Designing a minibinder against a hemerythrin domain protein

The target is the hemerythrin HHE cation binding domain protein from Planctomycetia.

Target sequence: MTVQINAKPLADFDRPIDMLVDCHRRIEHFLGVIVRVLERYASQPLDSEARQALAAALQYFKISAPKHTADEEQSLFPRMQSVGAITPKTNELLEQLRQDHQTADELQGRIDRILEQWLASDDSLPADSLATLRADLAELKNHYAAHIHMEEEQIFPSAAKALSENQLREMGTEMRSRRGLGNDRHGK

Starting binder sequence: MSFSEAVDKIMGLDKESFFKKVKEYAKKRGLSLEEAAKEVLQILDNPDSPRIEKVLKYVREKSKQ

This is the structural model for those sequences.
């Protein structure tokens, strides 16, 4: 996955599947931020810049990543299941993806606790906490890589093919509402 | 490159790209540039507080032109 050097339009709720893909890039990048901070500060206290970077990653996973999960589980997957063309194999995949979200949430909970400990301290992370964080991050990265690959290679193309324009707009409306943004609000 | 700059780049906060999206979103929703910037930042999953204020200050400056 390469970061685009030239600017491109950010997806929004008119293109909900593209928005889901954008969220995946943010998951990948924020995991990378945590890994890079861990690599550079394993034996020394965090400086102000590293603390801000970890806080941003922690906030993303506590506040934003759950909305991405909800977009898939409450808006995307049910619509795919309601169209008559869904196969039993696709339905099994969707159930596995829900389980994947639970696994990711458990791993994330452990990681978040260690990051909160790190941010609350003026000292280096203790060696056993460092080792646990490194192992859990590696596991979570691998988990997300496989999960994202499955969604982007099989689920999202199937959804783009099977869902009508109206269903996609409804999905975008739900995604917008989940973020506290009103529908059809013109300056309101 | 600092960690703050890396986070901004990861969040797609290249100033040109971000401001273009804010303008498009403001026109679509009938919002001021500042209100559109706040909503676009929510689309970008609400970056940390210091970056949000820096971005909004930039948008306020541009919206007075």
């Amino acid at each position: 996955m390469t970061v685009q050097i030239n600017a491109k339009p950010l997806a929004d709720f008119d293109r909900p599947i593209d928005m889901l893909v954008d969220c995946h890039r943010r998951i990948e990048h924020f995991l990378g931020v945590i890994v890079r901070v861990l690599e550079r500060y394993a034996s020394q206290p965090l400086d102000s810049e590293a603390r801000q970077a970890l806080a941003a990653a922690l906030q993303y996973f506590k506040i934003s990543a759950p909305k991405h999960t909800a977009d898939e589980e409450q808006s995307l997957f049910p619509r795919m299941q309601s169209v008559g063309a869904i196969t039993p194999k696709t339905n099994e995949l969707l159930e596995q993806l829900r389980q994947d979200h639970q696994t990711a949430d458990e791993l994330q909970g452990r990681i978040d606790r260690i990051l909160e400990q790190w941010l609350a301290s003026d000292d280096s992370l203790p060696a056993d906490s460092l080792a646990t964080l490194r192992a859990d991050l590696a596991e979570l990265k691998n988990h997300y890589a496989a999960h994202i690959h499955m969604e982007e290679e099989q689920i999202f193309p199937s959804a783009a093919k099977a869902l009508s324009e109206n269903q996609l707009r409804e999905m975008g409306t739900e995604m917008r509402s989940r973020r506290g943004l009103g529908n059809d609000r013109h300056g309101k | 490159m600092s960690f703050s700059e890396a986070v901004d780049k990861i969040m797609g906060l290249d100033k040109e790209s971000f401001f273009k999206k804010v303008k498009e979103y403001a026109k679509k929703r009938g919002l001021s540039l500042e209100e559109a910037a706040k909503e676009v930042l929510q689309i970008l999953d609400n970056p940390d507080s210091p970056r949000i204020e820096k971005v909004l200050k930039y948008v306020r400056e541009k919206s007075k032109q």

All structures and outcomes here are computed rather than measured, so real binding may differ.

1. Q: If the S17E+K21M+D45E variant were made, would it lose grip on the target? A: Yes, its grip is predicted to loosen. In the starting binder, K21 rests against target L10, D45 forms a salt bridge with target R26 and contacts Y60 and S64, and S17 has no lasting partner. The variant cannot be placed reliably, and no single swap can be blamed. The starting design remains the template, the best design so far.

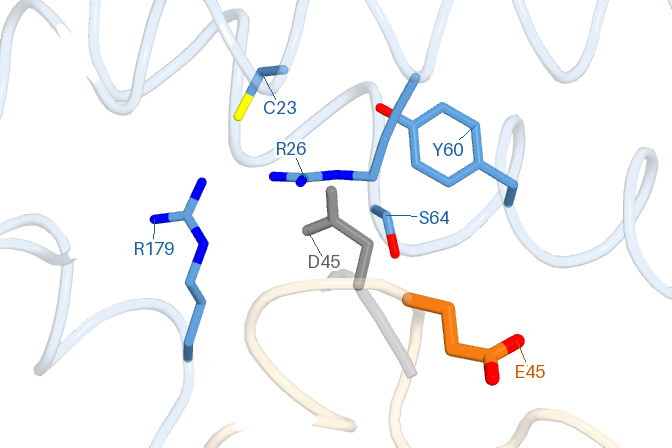
The D45E swap, with the old side chain in gray, the new one in orange and target residues including R26, Y60 and S64 in blue. Dashes in these pictures mark polar contacts in a single prediction; some don't hold up in repeat predictions, and the text doesn't count them.

2. Q: What does K21I alone do to binding? A: It impairs predicted binding, and the template stays. Isoleucine might seem a natural partner for target L10, yet the variant has no dependable binding position. Lysine's flexible reach or its positive tip may matter more here than added hydrophobicity.

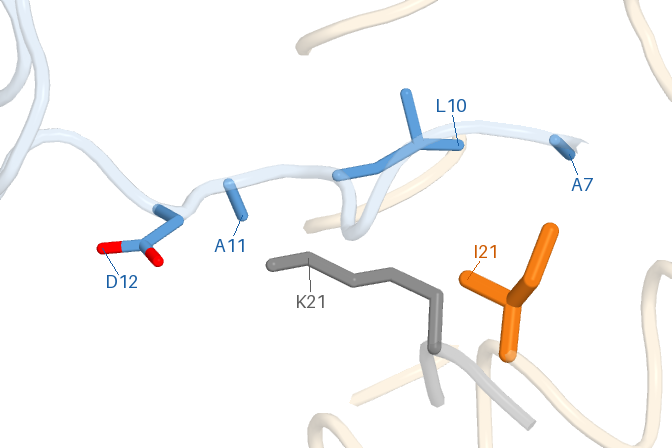
K21I beside target A7, L10, A11 and D12.

3. Q: Compared with the template, does the E39G variant bind better? A: No, predicted binding declines sharply, and the swap is dropped. In the binder's third helix, E39 forms a salt bridge with target R176 and lies against L181. The variant's placement is uncertain, but glycine has no side chain to supply either contact and may also destabilize the helix.

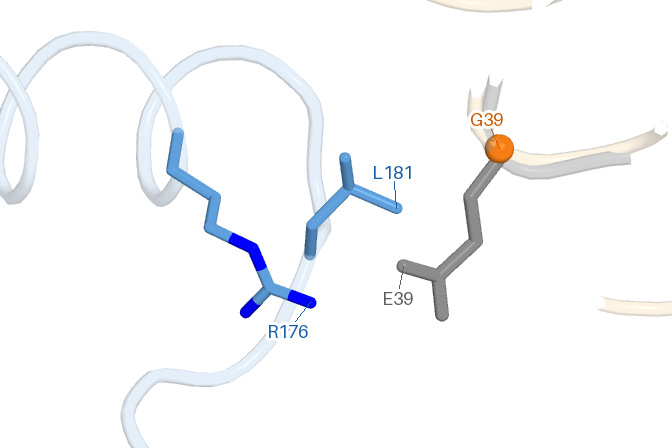
E39G overlaid on the template's pose, with target R176 and L181.

4. Q: How would S4K change the interaction with the target? A: It is expected to weaken it, so serine stays. Binder S4 only grazes target E49 and Q52. A lysine could in principle pair with that glutamate, but no convincing complex emerges, and these light contacts do not explain the loss.

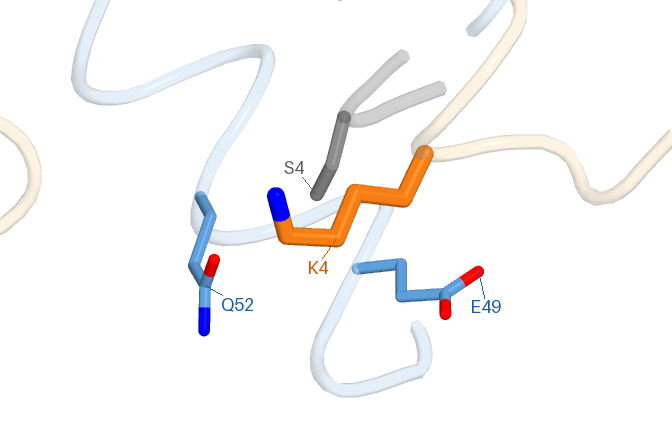
S4K near target E49 and Q52.

5. Q: Would the I10L+K21M variant lose grip on the target? A: Yes, its modelled grip loosens, and neither swap is kept. Binder I10 sits against target H29 and binder K21 against target L10, while the new contacts are unresolved. Losing the charge at position 21 is a plausible cost, as with K21I, although I10L could also contribute.

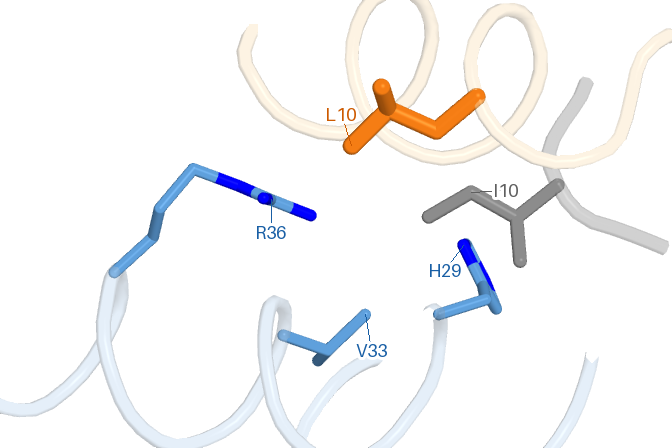
I10L with target H29, V33 and R36.

6. Q: Can you explain what D45E does to binding on its own? A: It impairs computed binding and is set aside. From a binder loop, D45 pairs with target R26, touches Y60 and makes a backbone hydrogen bond to S64. Glutamate keeps the charge but adds a methylene group, and the variant finds no clear position. The extra length may fit poorly in this particular template.

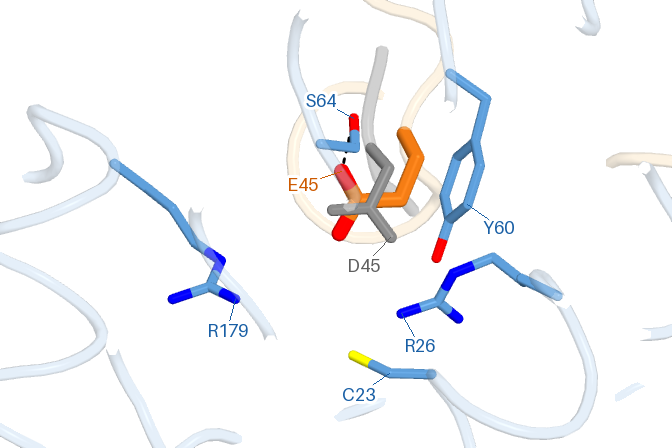
D45E among target C23, R26, Y60, S64 and R179.

7. Q: Does V7I+K21R improve on the template's binding? A: Yes, predicted binding improves, and this variant becomes the template. Binder I7 meets the same target residues as valine did, F30, V33 and A53, and may fill that hydrophobic patch more fully. Binder R21 keeps the contact with target L10 and also reaches target N6, forming a hydrogen bond. Either swap, or both, could account for the gain.

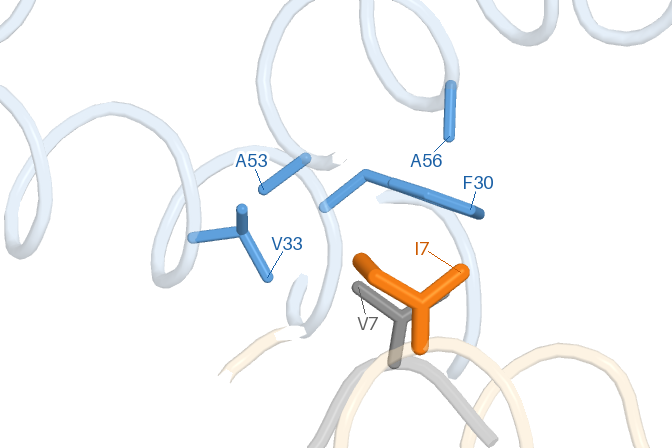
V7I with target F30, V33, A53 and A56.

8. Q: How would I43M alter the interaction? A: It is predicted to strengthen it, and M43 joins the template. Binder I43 lies against target L10, D12, F13 and M19, and methionine keeps all of these except L10. The contacts alone therefore do not explain the gain, though a flexible, unbranched chain may settle more comfortably on this surface.

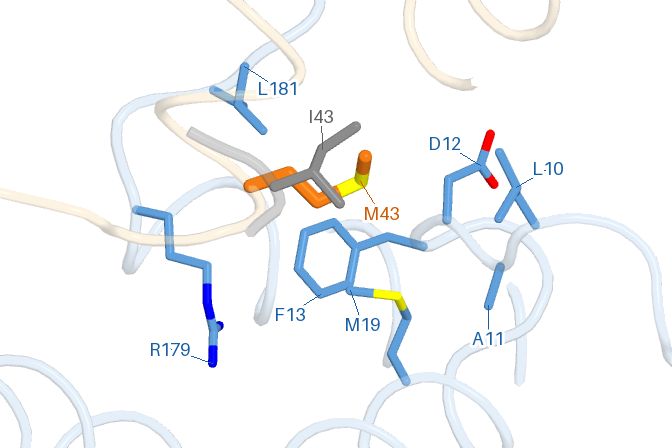
I43M among target residues including L10, D12, F13 and M19.

9. Q: If S4K+R21D+P47T were made, would the binder lose grip? A: Yes, its predicted grip loosens greatly, and the template is retained. Binder R21 now touches target L10 and donates a hydrogen bond to the backbone of A11. Binder P47 leans on target Q59, and binder S4 skims target E49. The variant has no trustworthy placement. Aspartate is short and cannot replace arginine as a donor, but S4K was harmful alone and losing proline may relax the loop, so the cause is ambiguous.

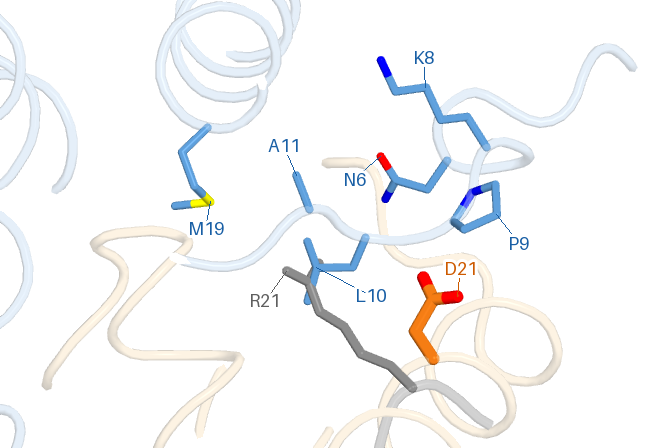
R21D near target residues including N6, L10 and A11.

10. Q: What does I10R+E35R+E39D do to binding? A: It severely impairs modelled binding, and the swaps are discarded. Binder I10 nestles against target R26, H29 and F30, binder E39 pairs with target R176, and binder E35 has no regular partner. The new contacts cannot be established. An arginine at position 10 might be repelled by target R26, while the shorter aspartate might fall short of target R176.

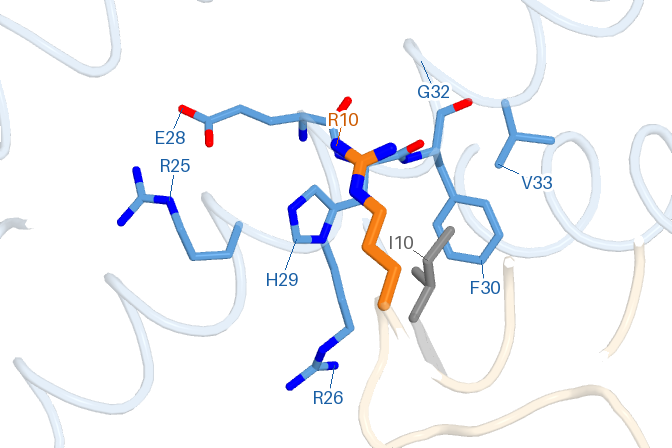
I10R overlaid on the template's pose, with target residues including R26, H29 and F30.

11. Q: Does the F3L+Q42S+M43D variant bind better than the template? A: No, predicted binding falls steeply, so nothing carries forward. Binder F3 spreads across target R36, V37, R40, Y41, E49 and A53. Binder Q42 hydrogen-bonds to the backbone of target G180, and binder M43 meets target D12, F13 and M19. The variant's position is unresolved. Smaller side chains probably give up contact, and aspartate would bring negative charge to a partly greasy, partly acidic patch.

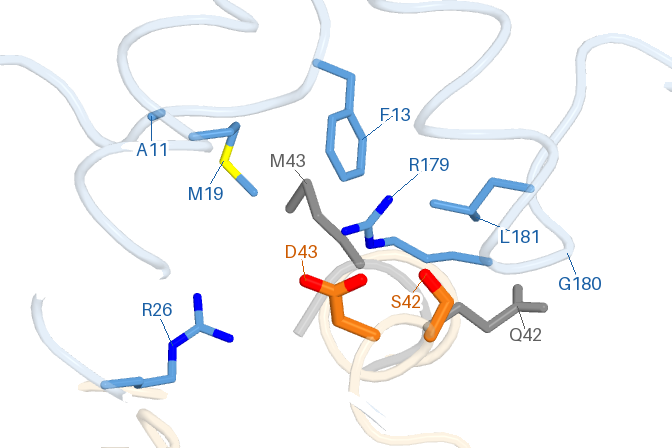
M43D and Q42S with target residues including F13, M19, G180 and L181.

12. Q: How would R21Y+P47A change the interaction? A: It is expected to weaken it greatly, and the template stands. The swaps replace the binder arginine that engages target L10 and A11 and the proline beside target Q59, leaving no credible arrangement. Tyrosine lacks arginine's charge and flexibility, and alanine may make the loop more mobile, but their effects cannot be separated.

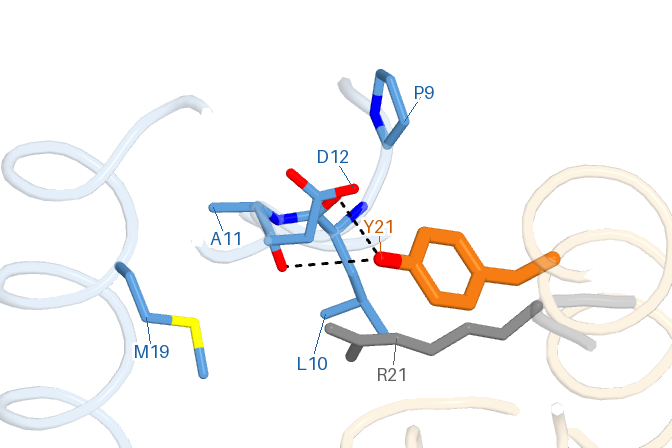
R21Y beside target P9, L10, A11, D12 and M19.

13. Q: Would the F3T+D45L variant lose its hold on the target? A: Yes, its computed hold becomes much looser, and both swaps are dropped. Binder F3 covers the broad patch around target V37 and Y41, while in this template binder D45 hydrogen-bonds to target S64 and pairs with K67. No reliable complex is found. Threonine is probably too small to replace the ring, and leucine's side chain can make neither polar interaction.

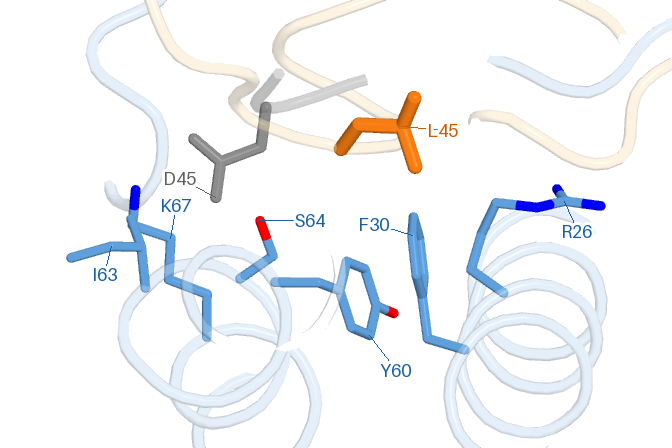
D45L among target residues including R26, Y60, S64 and K67.

14. Q: What does L31N+E39K do to binding? A: It strongly impairs predicted binding, leaving the template unchanged. Binder L31 only brushes target H186, whereas binder E39 forms the salt bridge with target R176. Although the variant cannot be positioned with confidence, reversing that charge would plausibly turn attraction into repulsion. This agrees with the cost of E39G, without ruling out a role for L31N.

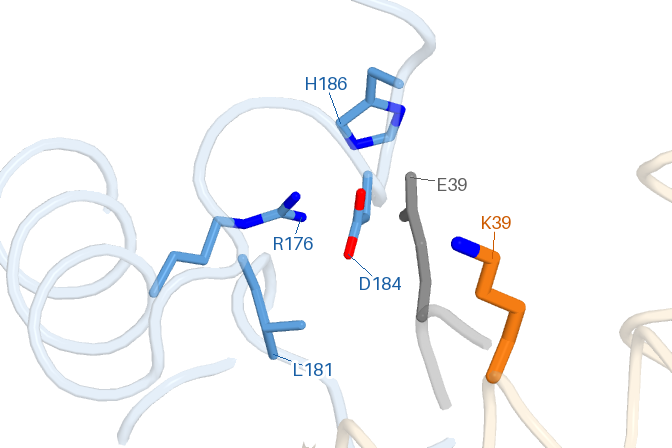
E39K with target R176, L181, D184 and H186.

15. Q: Compared with the template, does D48R improve binding? A: No, predicted binding is about on a par, so D48 stays. This binder aspartate makes only glancing contact with target Q59, and arginine finds no consistent partner. Elsewhere, binder M11 loses touch with target F30. Position 48 seems peripheral enough in this template to tolerate a charge reversal.

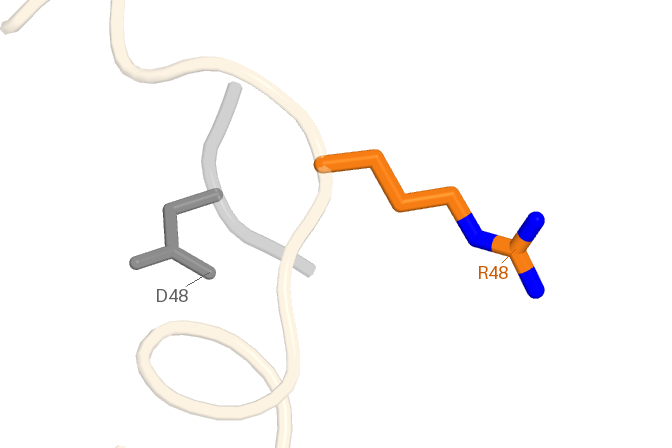
D48R, with the earlier binder overlaid on the variant's pose.

16. Q: How would I10L+E24H+D45E change the interaction? A: It is predicted to strengthen it, giving a new template. Binder position 10 keeps target H29 but trades R26 and F30 for V3, G32 and V33. Binder H24 touches target P9, where glutamate had no stable contact. Binder position 45 shifts its salt bridging from target K67 to R26 and R179, and binder R51 gains a salt bridge with target E49. D45E was harmful alone in the starting design, so either its effect depends on context or the other swaps outweigh it.

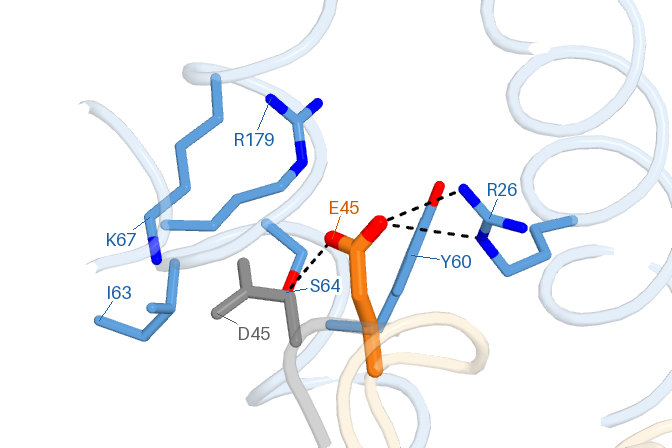
D45E with target residues including R26, S64, K67 and R179.

17. Q: If R29Y+M43L+E45D were made, would the binder lose grip? A: No, its modelled grip tightens, and all three swaps enter the template. Binder R29 sits near the like-charged target R176, whereas Y29 hydrogen-bonds to target D12 and rests on H186. Binder L43 keeps target L10 and a backbone hydrogen bond to R26 but loses M19. Binder D45 gives up glutamate's salt bridges for a hydrogen bond to target S64. Binder M11 also gains target V33 and A53, and binder N46 gains target F30. Relief of repulsion is a plausible contributor, though no swap is isolated.

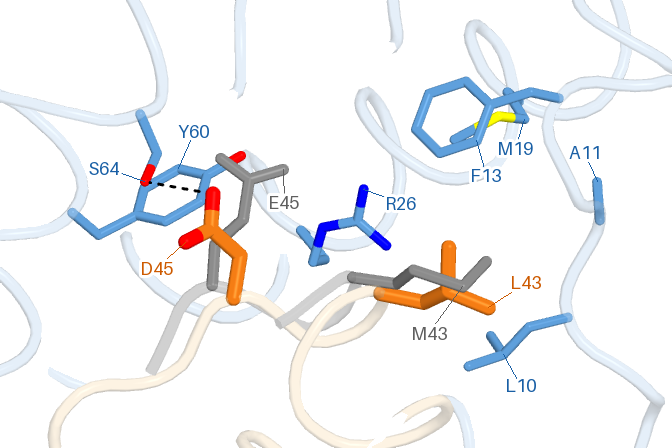
M43L and E45D with target residues including L10, M19, R26 and S64.

18. Q: Can you explain what N46M does to binding? A: It enhances predicted binding and is kept. Binder N46 lies against target F30, which methionine hardly reaches, so the local contact does not explain the gain. The binder shifts as a whole, and its R21 gains a hydrogen bond to the backbone of target A11 and a salt bridge with target D22. These may outweigh that arginine's approach to the positive target R26 and the contacts lost, those of binder M11 with target V33 and A53 and of binder H24 with target P9.

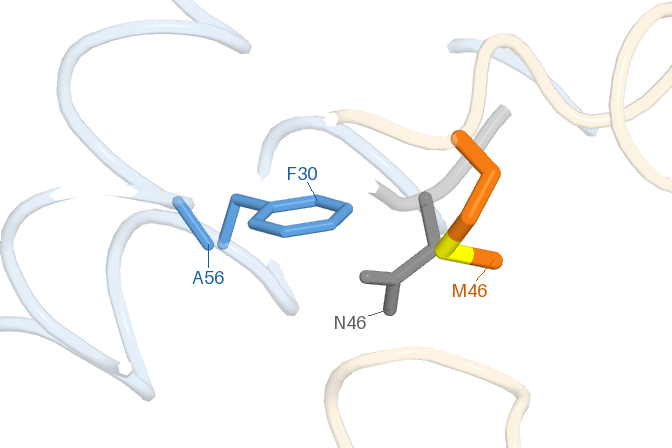
N46M near target F30 and A56.

The best design overall is variant 18, which carries V7I+I10L+K21R+E24H+R29Y+I43L+N46M relative to the start. It is predicted to bind far better than the starting design, and its interface is modelled with confidence.

Final binder sequence: MSFSEAIDKLMGLDKESFFKRVKHYAKKYGLSLEEAAKEVLQLLDMPDSPRIEKVLKYVREKSKQ

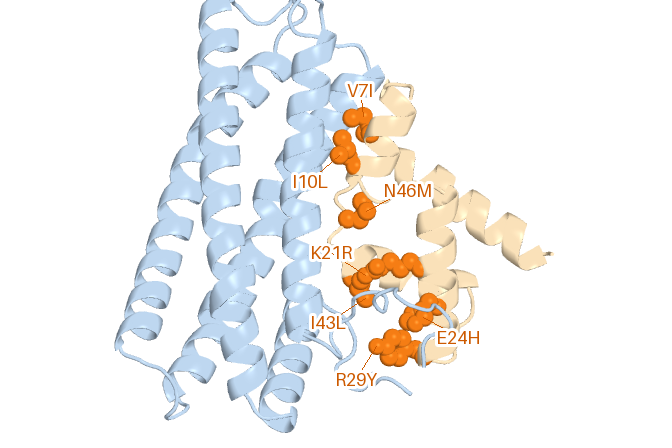
The final complex, with the target in pale blue, the binder in pale orange and side chains that differ from the start as orange spheres.

What does this target want from a binder? The predictions favor a hydrophobic face on the binder's first helix. Its F3 covers the patch around target V37 and Y41, while its I7, L10 and M11 line the stretch from target H29 to V33. In the second helix, they favor a long, positive side chain at 21 beside target L10, A11 and D22. The best design also pairs binder K28 with target D12 and D14 and has a neutral, hydrogen-bonding tyrosine at 29.

Further along, the predictions favor glutamate at binder position 39, facing target R176 or, finally, R185, and methionine or leucine at 43 near target D12 and M19. Every improved design keeps an acidic residue at 45 near target S64, with the better length possibly depending on context, along with Q42 and P47. Methionine is favored over asparagine at 46, perhaps through its effect on the binder's overall position.

The predictions disfavor stripping the side chain from binder E39, putting isoleucine at 21 and putting lysine at 4. Evidence from combined swaps also argues, less directly, against shrinking F3, shortening or reversing the acid at 39, removing the positive charge at 21, placing arginine at 10 or aspartate at 43, making 45 hydrophobic and replacing P47.